Our target is a CRISPR-associated endonuclease, with this sequence: MIKRKVTTDWIVRQIREGKAYRFYLTSDWQKVRDAKKAKEHYECERCRAVGKYSPCEAVHHKLYLKVRPDLALDINNLECLCKDCHYKEHHKYEPKKLKDEFAERW

Our starting binder is a nanobody: EVQLVESGGRLVRTGGSLRLSCAASGRTSSIIKMGWFRQAPGKEREVVAAIHLLLDLTWHADFVKGRFTISRDNAKNTVYLQMNSLKPEDTAVYYCAALAATSDYKLKTYWGQGTQVTVSS

In silico complex, binder last:
């Protein structure tokens, strides 16, 4: 647990040093993650959107940490996902060159 | 919305230099990355260089490394591409691109109209 105040400048420095994982070890992240889970009633938002229930297993950034470090603690930039939806999000489009290099670079 | 206007493309001789400019207007605070792409006739558009405006990191494609440099002017929402040691194979339409966040936390790429660079022998 890293118990410092998280700022955009600190996050940018961690990213530039190859230490982006440290953001997820902070108490500020844990607090906003838990607040997001509670806000969404501990359920997967994608399953709920199609009339199903699945428990929230992970909280994911809509705009990734390396894309918008300034939105890292913005609760509206977070999404609750069940195990299956979280897996699909991290493996979408399968490992083929379907991704926009401009959007995915860095 | 974001608008991009490129300028500076022209005819230059092999070995010459050229600086392209791209001015951004509109919702510029939403822009995360800016970059340069190029497209030669009969080829696919390819990324040349990019700059992340929040991380202040630059990237250049291997085929231009050491010859082209992307930079920016914070005061004017403008990015530049300094092109040195130009070769005939650098002949293409050069496009400015901006990657911006939308209000629904998604990404959108905006394109300029392009500027022609022609490198003669």
């Amino acid at each position: 647990m890293i118990k410092r105040k998280v700022t955009t400048d600190w996050i940018v420095r961690q990213i530039r040093e190859g230490k982006a994982y440290r953001f997820y070890l902070t108490s500020d992240w844990q607090k906003v993650r838990d607040a997001k889970k509670a806000k969404e009633h501990y359920e997967c938002e994608r399953c709920r959107a199609v009339g199903k229930y699945s428990p929230c297993e992970a909280v994911h950034h809509k705009l990734y940490l390396k894309v918008r470090p300034d939105l890292a603690l913005d609760i509206n930039n977070l999404e609750c996902l069940c195990k299956d939806c979280h897996y699909k999000e991290h493996h979408k489009y399968e490992p083929k060159k379907l991704k926009d290099e401009f959007a995915e670079r860095w | 919305e974001v608008q991009l206007v490129e300028s500076g493309g022209r005819l230059v001789r092999t070995g010459g230099s050229l600086r392209l400019s791209c001015a951004a207007s509109g919702r510029t605070s939403s822009i995360i990355k800016m970059g340069w792409f190029r497209q030669a006739p009969g080829k696919e558009r390819e990324v040349v260089a990019a700059i992340h405006l929040l991380l202040d990191l630059t990237w250049h494609a291997d085929f231009v490394k050491g010859r082209f440099t992307i930079s920016r002017d914070n005061a004017k929402n403008t990015v530049y591409l300094q092109m040195n040691s130009l070769k005939p194979e650098d002949t293409a339409v050069y496009y400015c691109a901006a990657l911006a966040a939308t209000s629904d936390y998604k990404l959108k790429t905006y394109w300029g109209q392009g500027t022609q660079v022609t490198v003669s022998s």

The site is mostly loops. The binder's CDR1 meets target Val67 and Arg68 and the stretch from Phe102 to Trp106. CDR2 reaches a target helix carrying Val12, Ile15 and Arg16, while CDR3 lies against loop residues between Lys62 and Asn77. Numbering runs sequentially along each chain, without an antibody scheme.

All the structures and binding effects here are computed rather than measured, so they may be mistaken. Each round makes one mutation in the best design so far, which we call the parent.

## Round 1: Y105I

Here is the call for Y105I: predicted binding is down. In the parent, CDR3's Tyr105 rests against target Lys62, Leu63, Leu71, Asp74, Asn76 and Asn77, and hydrogen-bonds to Asp74. Isoleucine has neither the ring nor the hydroxyl, which probably explains the loss, though the variant cannot be placed reliably.

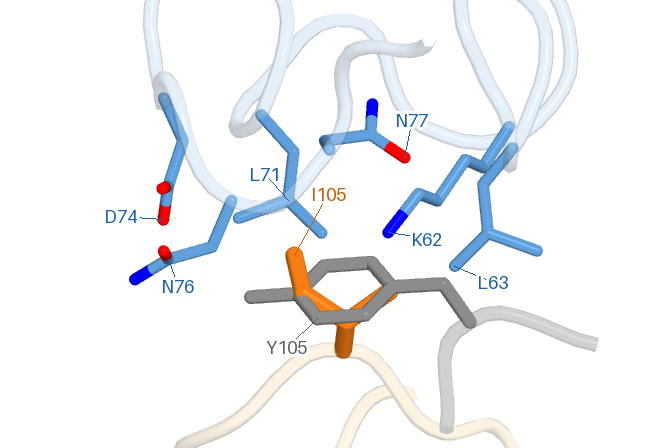
Y105I, with the old side chain gray, the new one orange, and target residues including Leu63, Leu71 and Asp74 blue. Only one of the repeated predictions is pictured each time, with dashes for its possible hydrogen bonds; the description keeps to bonds found in a majority of the models.

## Round 2: I32L

For I32L, the computed effect on binding is unfavorable. Ile32, in CDR1, touches target Val67 and Arg68, whereas the leucine variant has no dependable pose. The two side chains match in size and differ in where they branch, so shape may be the issue.

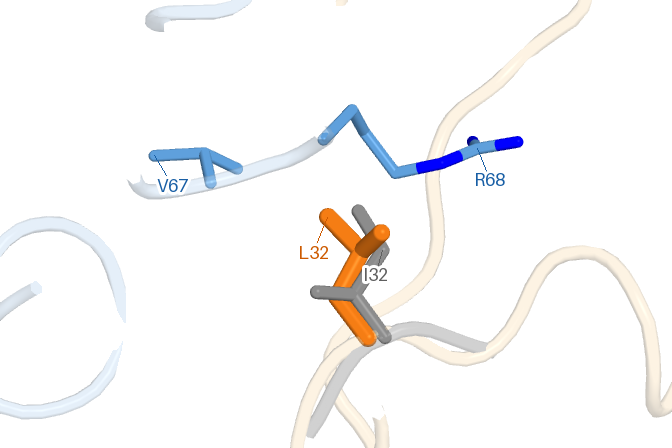
I32L beside target Val67 and Arg68.

## Round 3: L57M

L57M is flagged as a rise in predicted affinity. Leu57, in CDR2, leans on target Arg16, and methionine only grazes it. A flexible, unbranched chain may settle more easily here, but the contacts do not explain the gain. We carry Met57 forward.

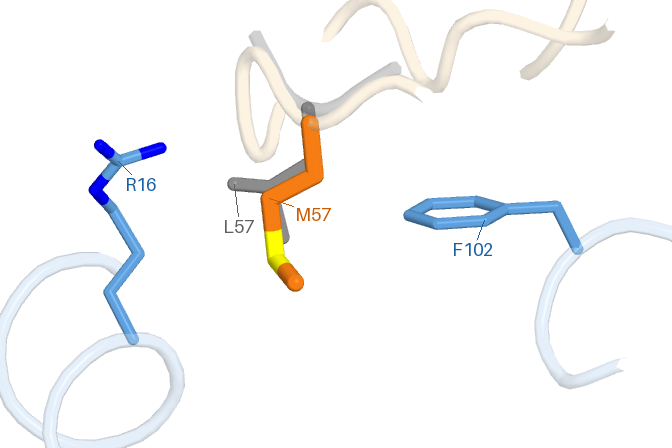
L57M with target Arg16 and Phe102.

## Round 4: L99Y

The call for L99Y is that modelled binding is far down. CDR3's Leu99 touches target Phe102 and Ala103 in the starting design but has no steady contact in this parent. The tyrosine variant cannot be positioned with confidence; perhaps its rigid ring needs more room than there is.

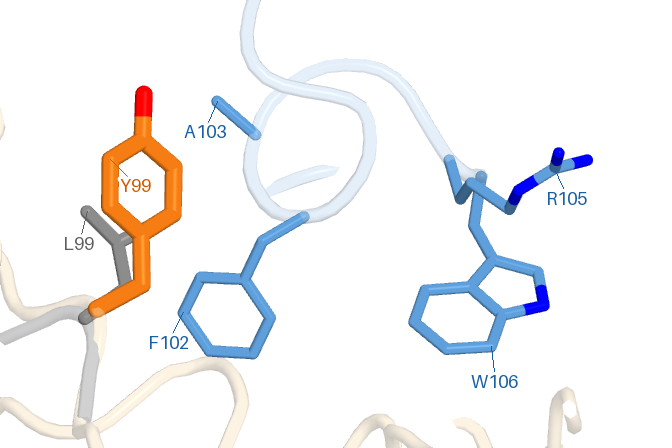
L99Y among target Phe102, Ala103, Arg105 and Trp106.

## Round 5: H52Y

The expected effect of H52Y on binding is strongly unfavorable. His52, in CDR2, hydrogen-bonds to the backbone of target Lys66, and no reliable arrangement emerges with tyrosine. A backbone partner has little freedom to move, so the longer side chain plausibly overshoots it.

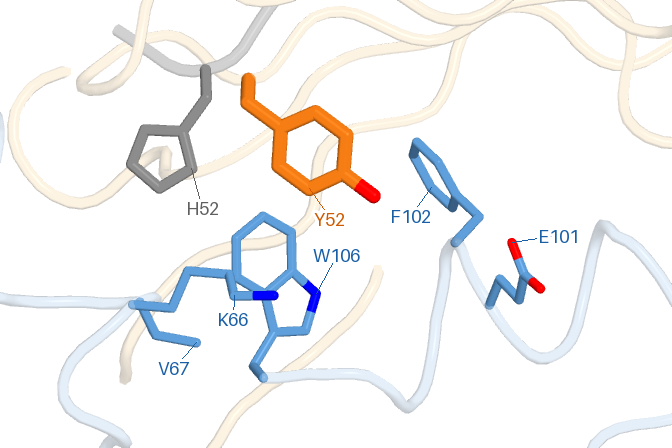
H52Y near target Lys66, Val67 and Trp106.

## Round 6: D56T

On predicted affinity, D56T registers as flat. This CDR2 residue hydrogen-bonds to target Arg16 through its own backbone, and threonine does likewise, which may be why the side chain matters little. Binder Lys33 gains a bond to the backbone of target Arg105, but we keep the parent.

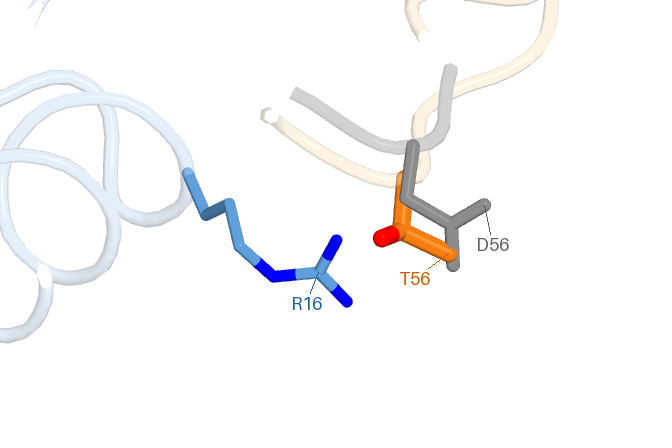
D56T next to target Arg16.

## Round 7: W59R

Here is the call for W59R: computed binding is about level. CDR2's Trp59 has no lasting contact in the parent, while arginine bonds to the backbone of target Arg105 and lies against Trp106. Binder Lys33 adds bonds to the target backbone at Ala103 and Trp106, and binder Val47 meets Trp106 too. Extra contacts need not make a better design, and Trp59 stays.

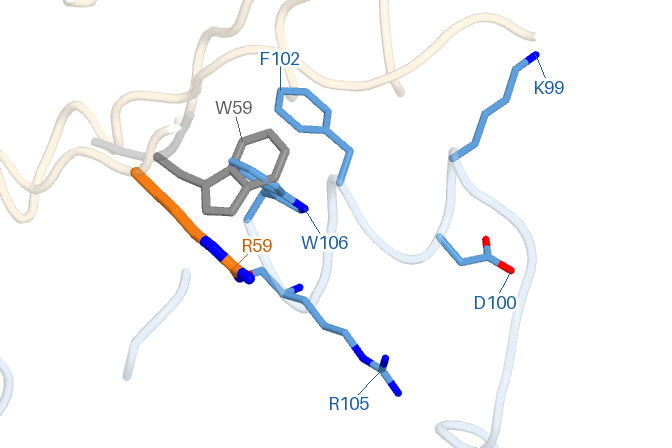
W59R with target Phe102, Arg105 and Trp106.

## Round 8: Y105H

Y105H has a strongly unfavorable predicted effect on binding. Tyrosine's spread of contacts around target Leu71 and Asp74 gives way to an uncertain pose. Histidine is aromatic and can hydrogen-bond, but it is smaller and more polar, and probably cannot both cover the leucines and reach the aspartate.

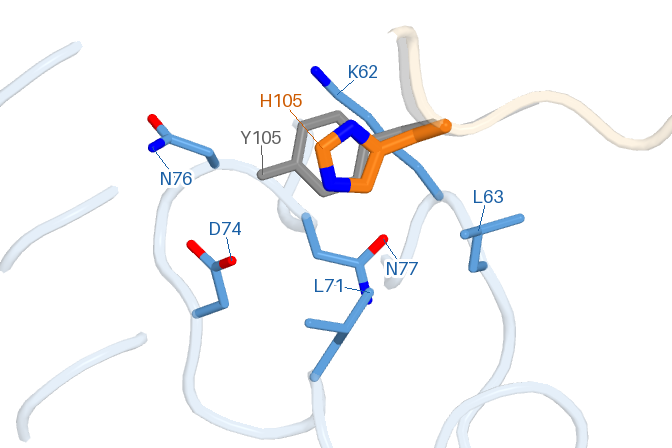
Y105H facing target Leu63, Leu71 and Asp74.

## Round 9: I32Q

With I32Q, modelled affinity reads flat. Glutamine keeps isoleucine's contacts with target Val67 and Arg68, and binder Leu107 picks up Val67. Position 32 apparently accepts a neutral polar side chain, but without an advantage we leave the parent alone.

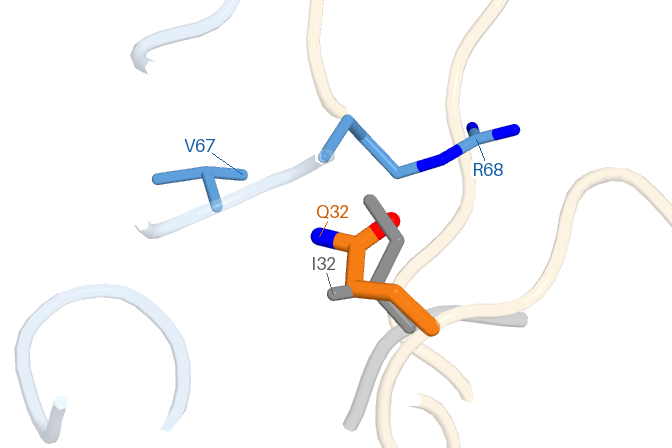
I32Q against target Val67 and Arg68.

## Round 10: L54Y

For L54Y, the call is weaker predicted binding. Leu54, in CDR2, nestles against target Arg68 and Pro69, and the tyrosine variant finds no convincing placement. The proline ring and arginine's carbon stem offer a small nonpolar surface, which may suit leucine better than a broad ring.

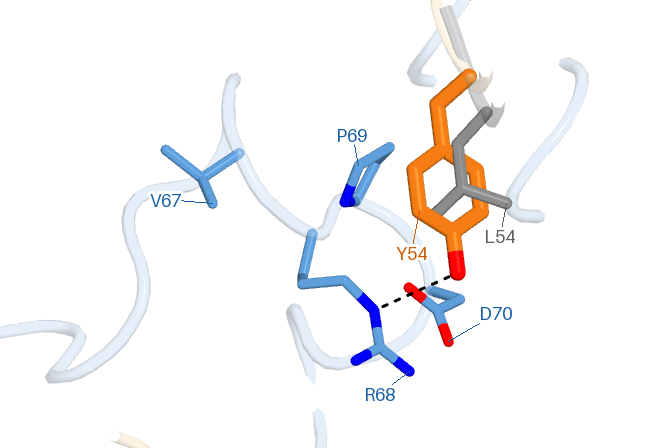
L54Y alongside target Val67, Arg68, Pro69 and Asp70.

## Round 11: Y105M

The modelled effect of Y105M on binding is heavily unfavorable. Where tyrosine spans the target patch from Lys62 to Asn77, methionine yields no trustworthy pose. It is long and hydrophobic, but lacks a flat face and a donor for Asp74, so greasiness alone seems insufficient.

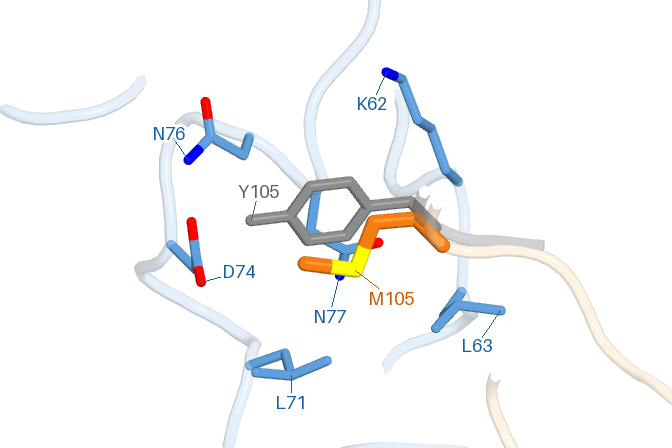
Y105M with target Lys62, Leu71, Asp74 and Asn77.

## Round 12: L55D

L55D is flagged as a steep fall in expected affinity. CDR2's Leu55 sits on Val12 and Ile15 of the target helix, with its backbone bonded to Arg16. The variant's own pose is uncertain, but burying a charged aspartate against those nonpolar residues is likely to be costly.

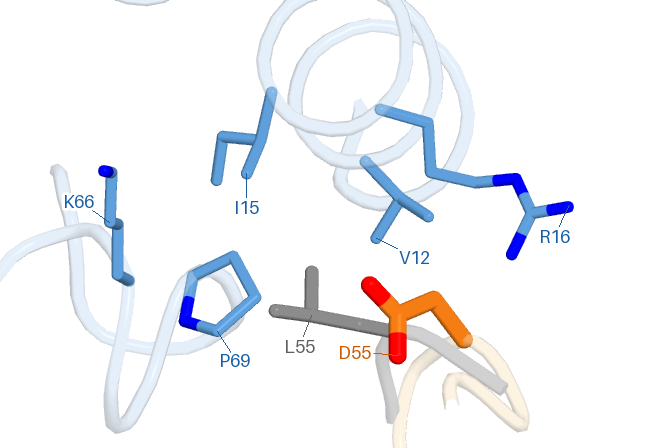
L55D laid onto the parent's pose, near target Val12, Ile15 and Arg16.

## Round 13: L99E

Here is the call for L99E: predicted binding is essentially unchanged. Leucine has no persistent partner in the parent, whereas glutamate touches target Phe102, and binder Leu107 gains target Val67. Set beside L99Y, this suggests the position tolerates charge better than bulk. We retain Leu99.

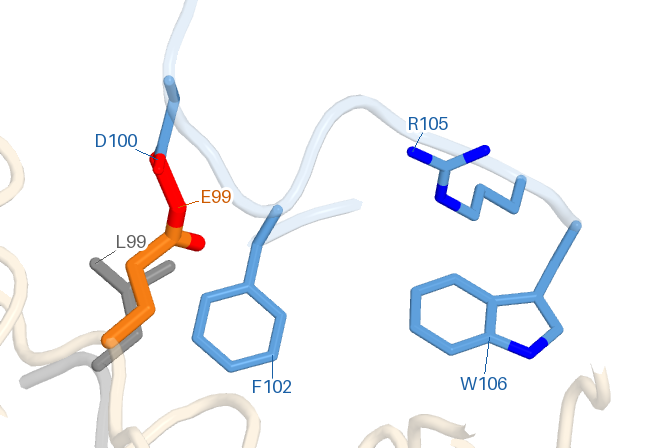
L99E among target Asp100, Phe102, Arg105 and Trp106.

## Round 14: Y105K

For Y105K, the computed effect on binding is very unfavorable. You might imagine lysine trading tyrosine's hydrogen bond to target Asp74 for a salt bridge, but no reliable pose supports that. It gives up the ring, and its charge may sit poorly near target Lys62 and the leucines.

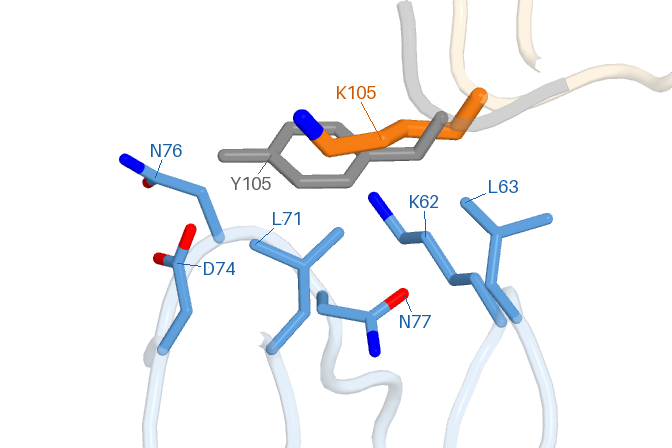
Y105K near target Lys62, Leu63, Leu71 and Asp74.

## Round 15: Y105V

Y105V registers as a large drop in predicted affinity. The variant has no dependable placement, and valine is presumably too short to replace tyrosine's packing, with nothing to offer target Asp74 as a hydrogen bond. Binder Tyr105 stays.

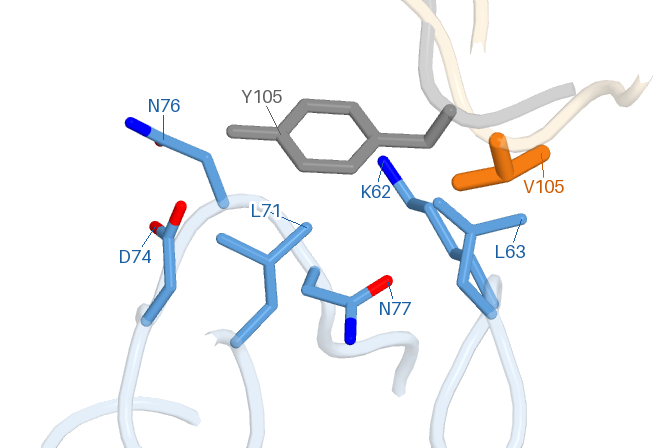
Y105V laid onto the parent's pose, with target Leu63, Leu71 and Asp74.

## Round 16: I32V

The call for I32V is that modelled binding is up. Valine keeps target Arg68 and lets go of Val67, which binder Leu107 now touches, while binder Lys33 gains a bond to the backbone of target Arg105. Both additions also appear in rounds with flat outcomes, so they are unlikely to be the whole story. Isoleucine's branching with one carbon fewer may simply fit better. This becomes the parent.

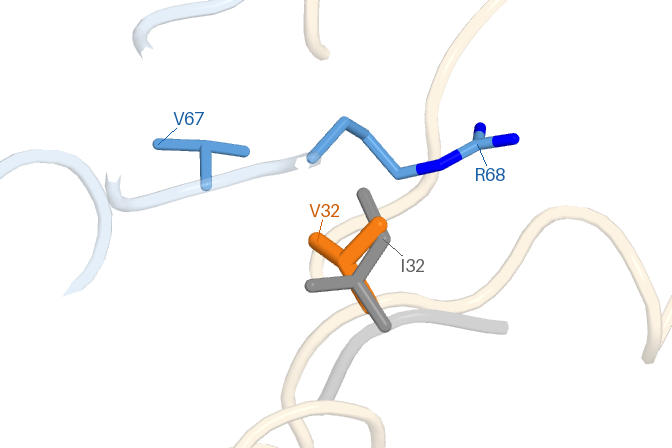
I32V beside target Val67 and Arg68.

## Round 17: V32K

V32K has a sharply unfavorable expected effect on binding. Valine rests on target Arg68, and with lysine the complex cannot be modelled confidently. A long, positive side chain next to that arginine plausibly brings repulsion and crowding, so we keep Val32.

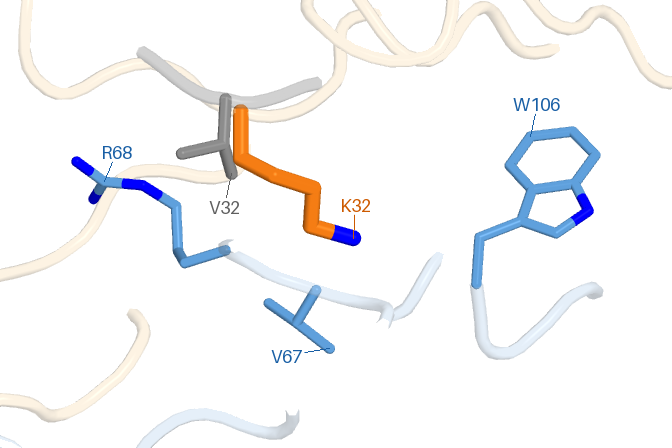
V32K with target Val67, Arg68 and Trp106.

## Round 18: M34I

With M34I, predicted affinity reads higher. This CDR1 residue only brushes target Phe102, before and after, and the changes come elsewhere. Binder Lys33 trades its bonds to the target backbone at Phe102 and Arg105 for one at Glu101, and binder Trp59 takes over from Leu99 against target Ala103. Isoleucine may act indirectly, by altering how the loop sits. We keep Ile34.

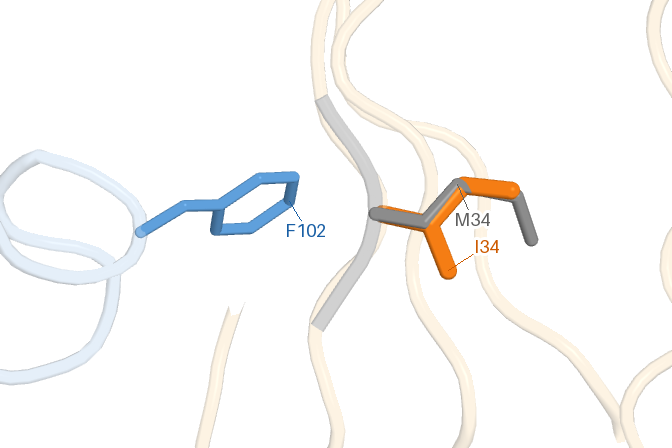
M34I near target Phe102.

## The resulting design

The best design overall carries L57M, I32V and M34I: EVQLVESGGRLVRTGGSLRLSCAASGRTSSIVKIGWFRQAPGKEREVVAAIHLLLDMTWHADFVKGRFTISRDNAKNTVYLQMNSLKPEDTAVYYCAALAATSDYKLKTYWGQGTQVTVSS

It is predicted to bind far better than the start, with moderate confidence in the modelled interface. Here binder Val32 touches both target Val67 and Arg68, and Met57 lies against target Arg16 and Trp106.

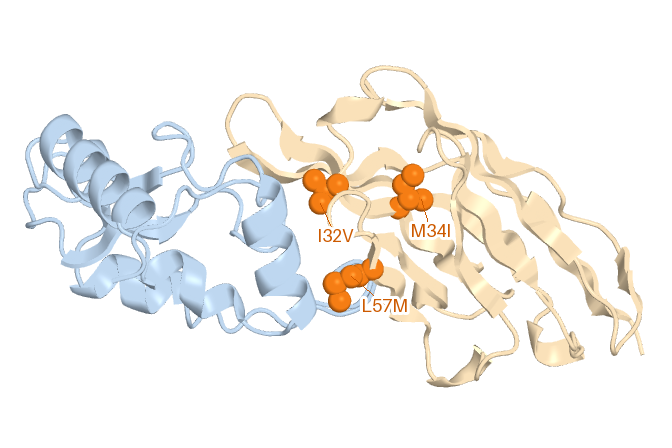
The whole final complex, with the target pale blue, the binder pale orange, and side chains that differ from the start as orange spheres.

So what does this target want? The predictions favor tyrosine at binder position 105, apparently for a ring that covers the loop patch and a hydroxyl that reaches target Asp74. They favor histidine at 52 against the target backbone, leucine at 55 on the nonpolar helix face, and leucine at 54 beside target Arg68. Binder Lys33, Phe37 and Leu107 also make contact, though no round tests them.

Around that core, the predictions reward modest changes in hydrophobic shape: a compact valine at 32, isoleucine at 34 and a flexible methionine at 57. Positions 56, 59 and 99 each accept a polar replacement without benefit. The predictions argue against replacing Tyr105, against tyrosine at 52, 54 or 99, against leucine or lysine at 32, and against a negative charge at 55.